Researcher: The target is an Arc family DNA-binding protein from Enterobacterales: MNKMARTDPVFNLRMPSEMKDELAERAKRNGRSMNSEIVQILEDALSGESLNMDAEFLEVFNQATHAQHDTIEEFDAVNEKVDWLINKLMEKIDKESANVRALLKAKQKYAIKKPT

The starting minibinder is: DIAKVDKMFKEFDKASGKSPRAALKTLRKIKQYLRKQRKSGGMSPKELFAALLRLLKFLAPFFQ

Predicted starting complex, target first:
């Protein structure tokens, strides 16, 4: 697990004043510095481990966890639901990875400059 | 058998430290193994359900 260190690289980021104020308010609510709040947002976006799934996915998950489990037919039905759930998670991960790569490319295009 | 299932879940714990995609591939392998045990009769329905429910519990970190 990596810690935020004071010797880490620094970027200067230009943003609208309203965005800065909103980030500062979020950081205060979360008990963090503004820098730590921004880093947390970027870490969440880059990791892709926090996947937001739609209502259909959650319903299928609930059906699978509450299904009867005394017969082979019941096992087969749950097994198909589990396969569907895994496939949907795989698809979501692939989409989120592509979104993260697109955001990194956009960041490079906007003149984000290192401090001199 | 149940001991092999436990070993596969331990391998999943290692895979989850690498990436969500690797973790999901490992979960799919566990599901395929349970499917084979069901066809061969190597595990009872209760054992198969317990393993499948354990597999579902490992899906929970991917929900938000």
């Amino acid at each position: 697990m990596n810690k935020m260190a004071r010797t880490d690289p620094v970027f200067n980021l230009r943003m609208p004043s309203e965005m800065k104020d909103e980030l500062a308010e979020r950081a205060k609510r979360n008990g963090r510095s503004m820098n730590s709040e921004i880093v947390q947002i970027l870490e969440d976006a880059l990791s892709g481990e926090s996947l937001n799934m739609d209502a259909e996915f959650l319903e299928v998950f609930n059906q699978a966890t509450h299904a009867q489990h005394d017969t082979i037919e019941e096992f087969d039905a749950v097994n198909e639901k589990v396969d569907w759930l895994i496939n949907k998670l795989m698809e979501k991960i692939d989409k989120e990875s592509a979104n993260v790569r697109a955001l990194l490319k956009a960041k490079q295009k906007y003149a984000i400059k290192k401090p001199t | 058998d149940i001991a092999k299932v436990d070993k596969m879940f331990k391998e999943f714990d290692k895979a989850s430290g690498k990436s969500p995609r690797a973790a999901l591939k490992t979960l799919r392998k566990i599901k395929q193994y349970l499917r084979k045990q069901r066809k061969s009769g190597g595990m009872s329905p209760k054992e198969l359900f317990a393993a499948l429910l354990r597999l579902l519990k490992f899906l929970a970190p991917f929900f938000q």

Modeller: All structures and binding changes here are computed predictions, not observations.

Researcher: The first round swaps R38P in the binder's second helix. Arg38 lies against target Ile72 and Phe75 and forms a salt bridge with Asp76. What happens?

Modeller: It ranks worse, with no reliable pose, so the starting design remains the incumbent. Proline probably costs the charge pair and disturbs the helix.

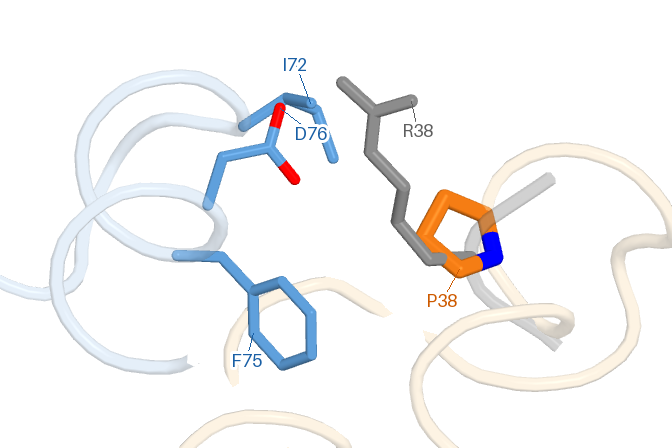
R38P overlaid on the earlier pose, with the old side chain gray, the new one orange, and target Ile72, Phe75 and Asp76 blue. Throughout, dashed lines are the polar contacts of just the one model drawn; the text follows the consensus of the predictions, so the two can differ.

Researcher: What about R21W with F63V? Binder Arg21 touches target Met90 and pairs with Asp94, while binder Phe63 meets target Phe57 and Phe61.

Modeller: The pair is predicted to be harmful, and its placement is uncertain. Losing either the salt bridge or the aromatic packing could be responsible.

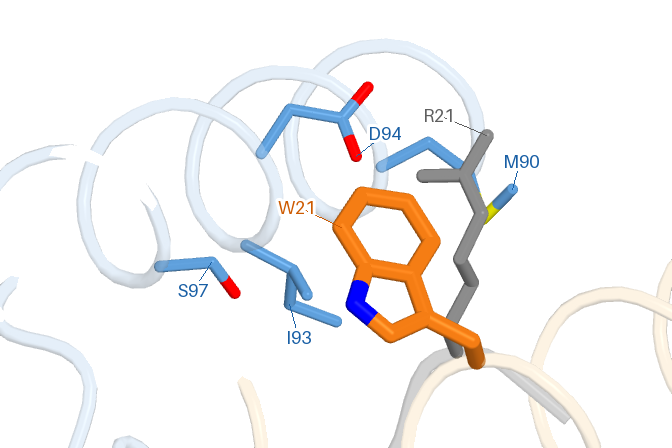
R21W overlaid on the earlier pose, beside target Met90, Ile93, Asp94 and Ser97.

Researcher: And F62L, in the binder's third helix, where Phe62 rests on target Leu89?

Modeller: It is predicted to be neutral and is not kept. Leucine loses that contact, but a backbone hydrogen bond to target Leu51 appears, perhaps compensating.

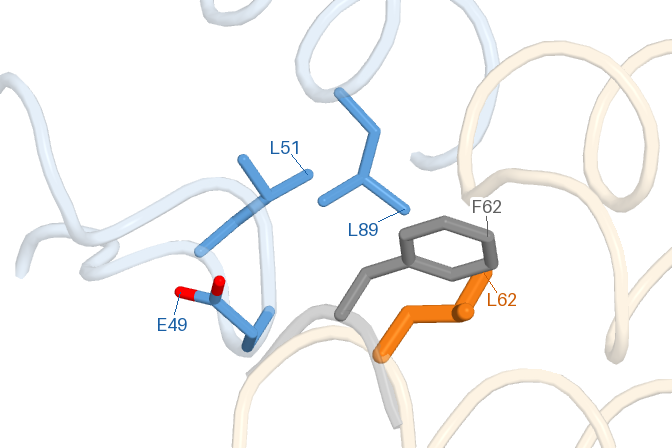
F62L with target Glu49, Leu51 and Leu89.

Researcher: In the same helix, Leu53 only grazes target Ala64 and Thr65. How does L53R fare?

Modeller: It ranks far better and becomes the incumbent. The arginine merely brushes target Asp70, so contacts don't explain the gain. Positive charge may suit this acidic stretch.

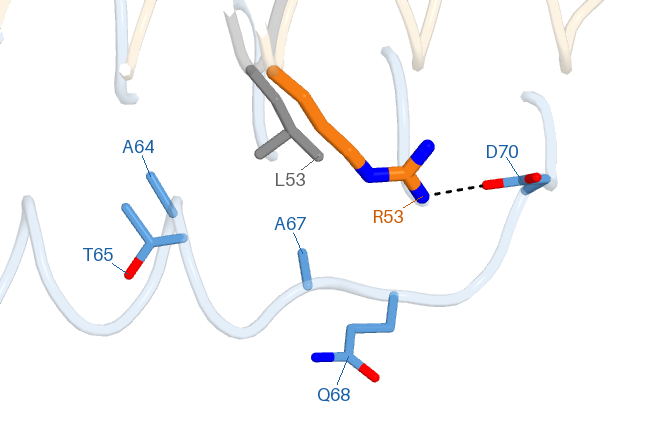
L53R with target Ala64, Thr65, Ala67, Gln68 and Asp70.

Researcher: Next come R28Q and L48M. Binder Arg28 now lies along target Ile86 and Met90 and hydrogen-bonds to Asn87; binder Leu48 contacts target Phe75.

Modeller: Together they are predicted to weaken binding greatly. Methionine still reaches target Phe75, and glutamine keeps Ile86 and Asn87 but loses Met90. Elsewhere, binder Phe63 trades target Leu58 for Leu85, and binder Leu55 and Phe62 each lose a contact. The cost may lie in this wider shift.

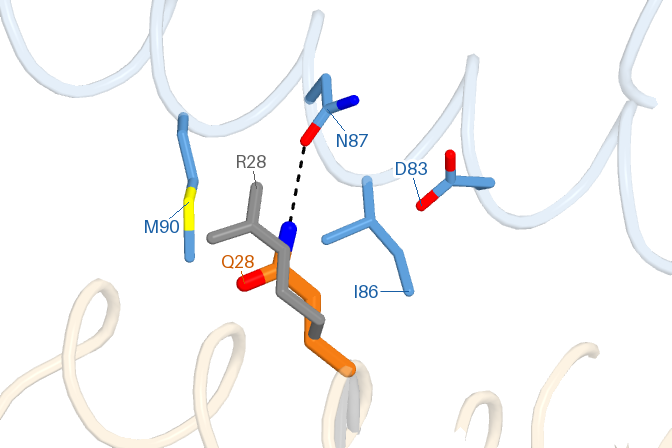
R28Q, with the old binder overlaid on the new pose, beside target Asp83, Ile86, Asn87 and Met90.

Researcher: What of L34F with L56P? Binder Leu34 hardly reaches target Phe75, whereas binder Leu56 nestles among target Phe61, Ala64, Thr65 and Val82.

Modeller: That variant ranks far worse and has no dependable pose. Proline in mid-helix is the likelier culprit, though this round doesn't separate the swaps.

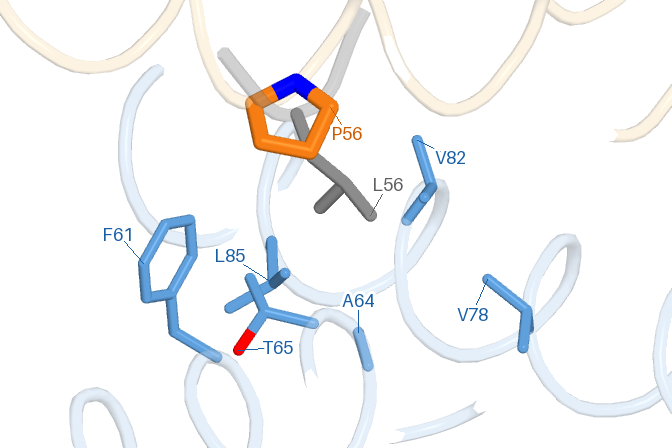
L56P overlaid on the earlier pose, among target Phe61, Ala64, Thr65, Val78, Val82 and Leu85.

Researcher: And L34Q with P45K? Binder Leu34 skims target Phe75, and binder Pro45, early in the third helix, skims target Asp70.

Modeller: They are predicted to be strongly deleterious, leaving the pose unresolved. Such light contacts explain little; either swap might unsettle the binder's own fold.

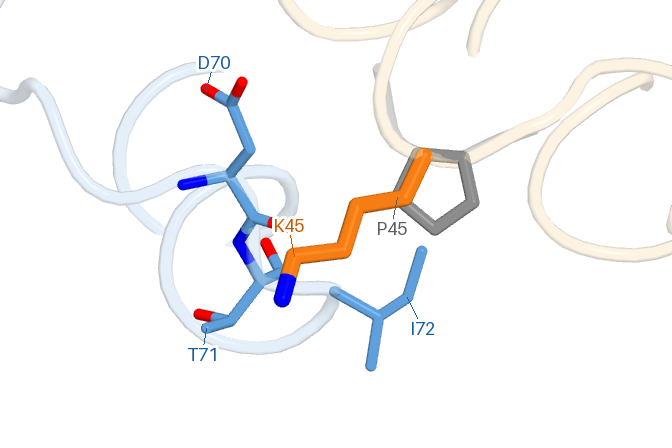
P45K overlaid on the earlier pose, near target Asp70, Thr71 and Ile72.

Researcher: This round combines F49N and L59I. Binder Phe49 touches target His69, Asp70, Glu74, Phe75 and Val78; binder Leu59 touches target Leu85 and Ile86.

Modeller: The combination is predicted to be harmless, but the incumbent stays. Asparagine still meets target His69 and Phe75 and hydrogen-bonds to the backbone of His69 and Thr71. Isoleucine shifts to target Phe61, joined by binder Ala60, while binder Leu55 leaves target Val82. The new contacts may offset the lost packing.

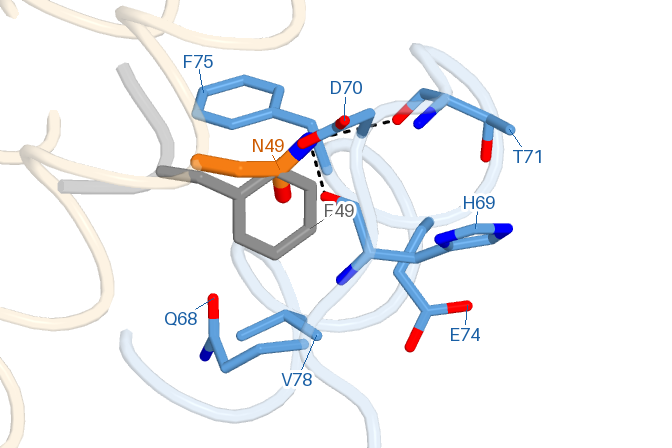
F49N with target Gln68, His69, Asp70, Thr71, Glu74, Phe75 and Val78.

Researcher: How about R28F with L56I? Binder Arg28 engages target Ile86, Asn87 and Met90, and binder Leu56 fills the patch around target Phe61 and Val82.

Modeller: They rank far worse, without a trustworthy pose. Phenylalanine cannot make arginine's hydrogen bond, and isoleucine branches closer to the backbone than leucine; either might spoil the fit.

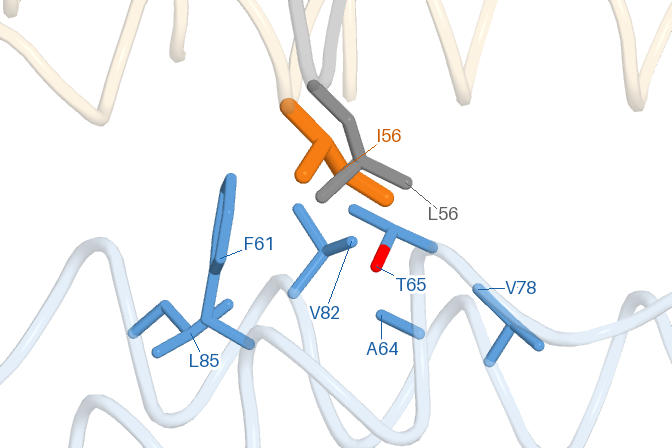
L56I with target Phe61, Ala64, Thr65, Val78, Val82 and Leu85.

Researcher: What does P45L do alone, given that binder Pro45 only brushes target Asp70?

Modeller: It is predicted to be very harmful to this incumbent. No clear pose emerges, so contacts offer no explanation.

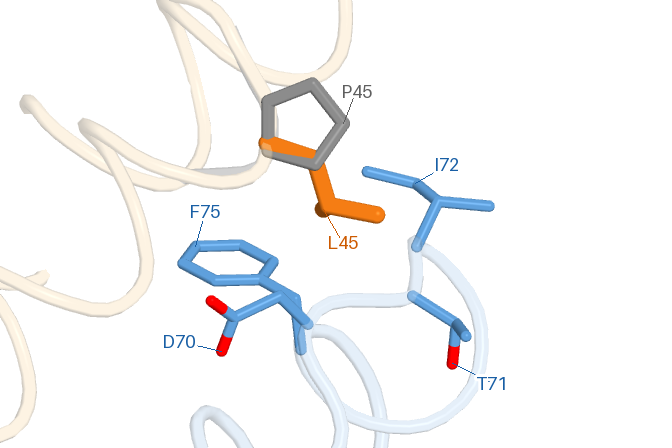
P45L overlaid on the earlier pose, near target Asp70, Thr71, Ile72 and Phe75.

Researcher: And R38K? Binder Arg38 still contacts target Ile72 and Phe75 and pairs with Asp76.

Modeller: It ranks far worse, and its position on the target is uncertain. Since lysine keeps the charge, arginine's reach and flat guanidinium group probably matter too.

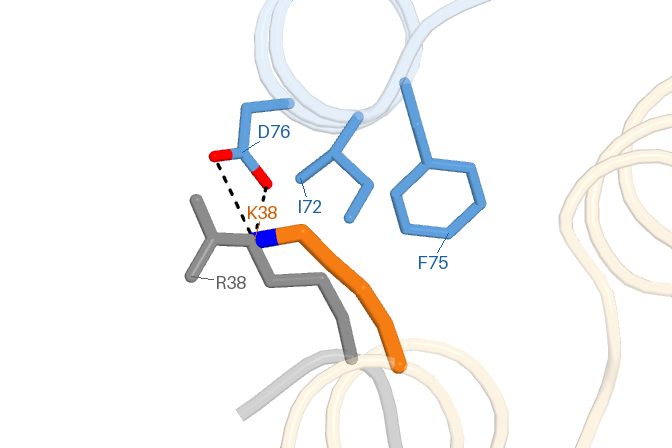
R38K with target Ile72, Phe75 and Asp76.

Researcher: Now K7E with K31R. Lys7, in the binder's first helix, has no lasting target contact. Binder Lys31 lies against target Asn79, Val82 and Asp83, forming a salt bridge with the aspartate.

Modeller: The pair is predicted to strengthen binding, and both swaps join the incumbent. Arginine keeps those contacts and adds hydrogen bonds to target Asn79, including one involving backbone. That plausibly explains the gain, although K7E may contribute.

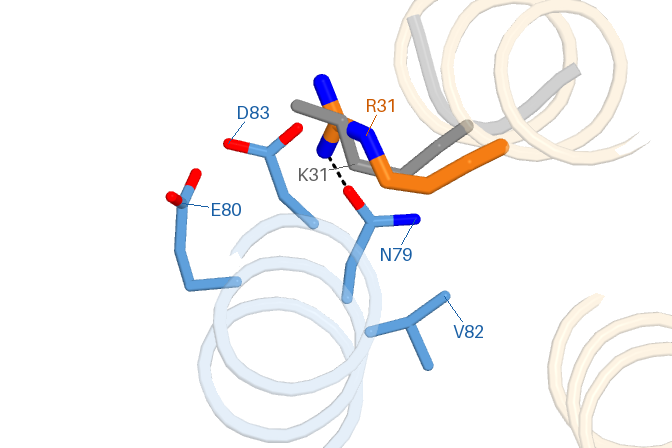
K31R with target Asn79, Glu80, Val82 and Asp83.

Researcher: What about L56V with A60M? Binder Leu56 sits among target Phe61, Ala64, Thr65 and Val82, and binder Ala60 just reaches that phenylalanine.

Modeller: They are predicted to be highly deleterious. Valine meets target Phe57, Val60, Phe61 and Ala64 but leaves Thr65 and Val82, while methionine covers Phe57 and Phe61. Binder Arg28, Leu55 and Phe62 also lose contacts. Redistributing the bulk may displace the helix.

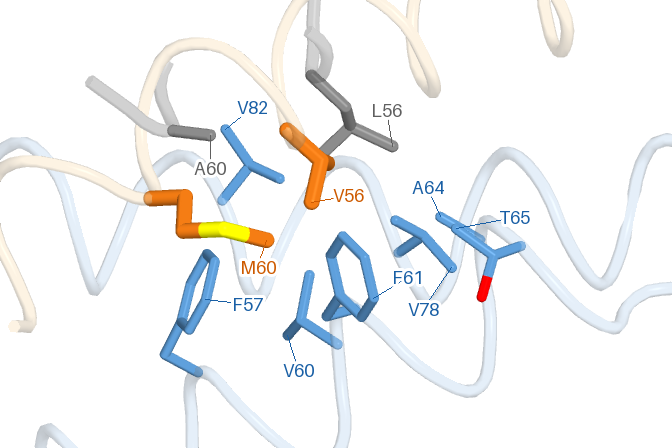
L56V and A60M with target Phe57, Val60, Phe61, Ala64, Thr65, Val78 and Val82.

Researcher: Next is R35K with F62L. Binder Arg35 lightly touches target Phe75, Asn79 and Glu80. Binder Phe62 rests on target Leu89 and shares a backbone hydrogen bond with target Leu51.

Modeller: This ranks worse. Lysine forms a salt bridge with target Glu80, and leucine keeps the backbone bond but loses Leu89. Binder Phe63 gains target Leu51, while binder Arg28 loses target Ile86. F62L alone is predicted to be neutral, which casts suspicion on R35K, but that comparison involves an earlier incumbent.

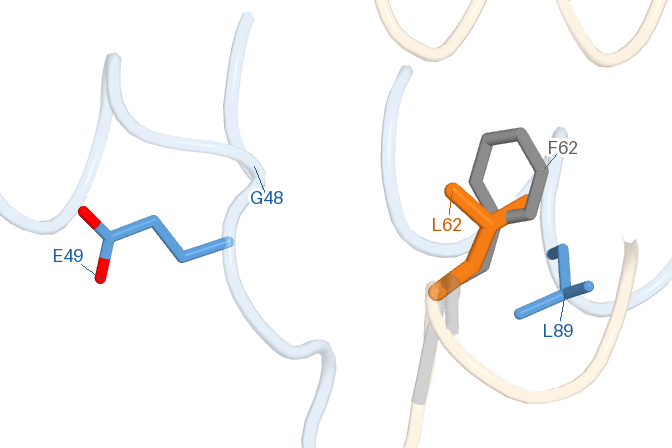
F62L with target Gly48, Glu49 and Leu89.

Researcher: And P45L with R54K? Binder Pro45 now leans on target Ile72, and binder Arg54 has no consistent target contact.

Modeller: The pair is predicted to be beneficial and is carried forward. Leucine spreads over target Thr71, Ile72 and Phe75, and lysine makes no stable contact. Binder Arg53 now touches and hydrogen-bonds to target His69. The added packing may help, but P45L alone ranks far worse in the earlier round, so its effect seems to depend on R54K, the intervening K7E and K31R, or both.

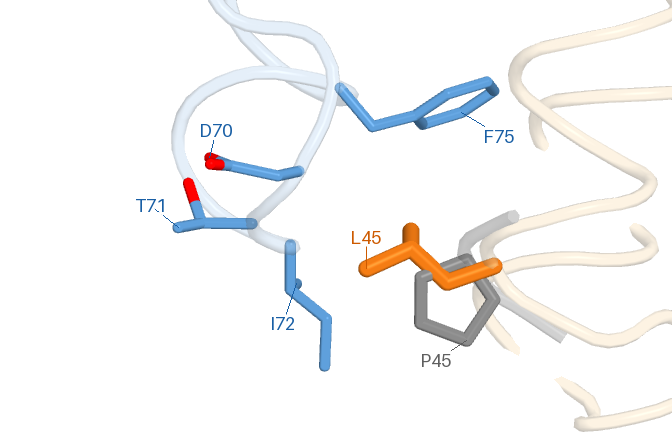
P45L with target Asp70, Thr71, Ile72 and Phe75.

Researcher: How do K25A and T26I fare? Binder Lys25 touches target Met90, while binder Thr26 has no regular partner on the target.

Modeller: They rank about the same, so the incumbent stands. Alanine only grazes target Met90 and isoleucine makes no lasting contact, suggesting that the lysine's packing is dispensable.

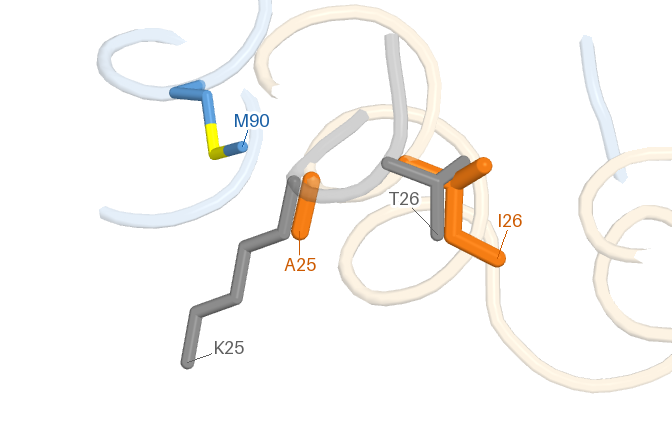
K25A and T26I with target Met90.

Researcher: Which design comes out best overall?

Modeller: The one carrying K7E, K31R, P45L, L53R and R54K, which ranks far better than the start and has a confidently predicted interface: DIAKVDEMFKEFDKASGKSPRAALKTLRKIRQYLRKQRKSGGMSLKELFAALRKLLKFLAPFFQ

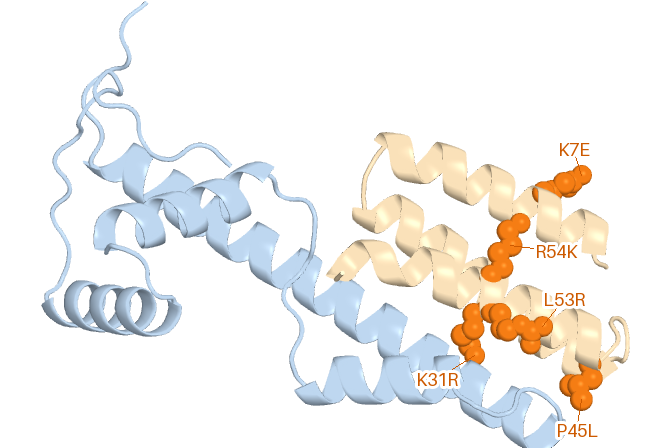
The whole final complex, with the target pale blue, the binder pale orange, and side chains that differ from the start as orange spheres.

Researcher: So what does this target want from a binder?

Modeller: The predictions favor arginines along the binder's second helix, facing an acidic target helix. Binder Arg21, Arg31, Arg35 and Arg38 pair with target Asp94, Asp83, Glu80 and Asp76 respectively, and binder Arg28 hydrogen-bonds to target Asn87. Single swaps make the clearest case for arginine at binder position 38 and, on the third helix, at 53, near target His69 and Asp70.

The rest of that helix's contact face is hydrophobic. Binder Leu45, Leu48 and Leu52 gather around target Phe75; binder Leu55, Leu56 and Leu59 cover the region around target Val82 and Leu85; and binder Phe63 meets target Phe57 and Phe61. Binder positions 25, 26, 49, 59 and 62 appear to allow some change.

The predictions argue against introducing helical prolines or substituting lysine for interface arginines. Every variant replacing binder Arg28, Leu34 or Leu56 ranks far worse, though always with a second swap present. Leucine at binder position 45 is favored only alongside the other retained swaps.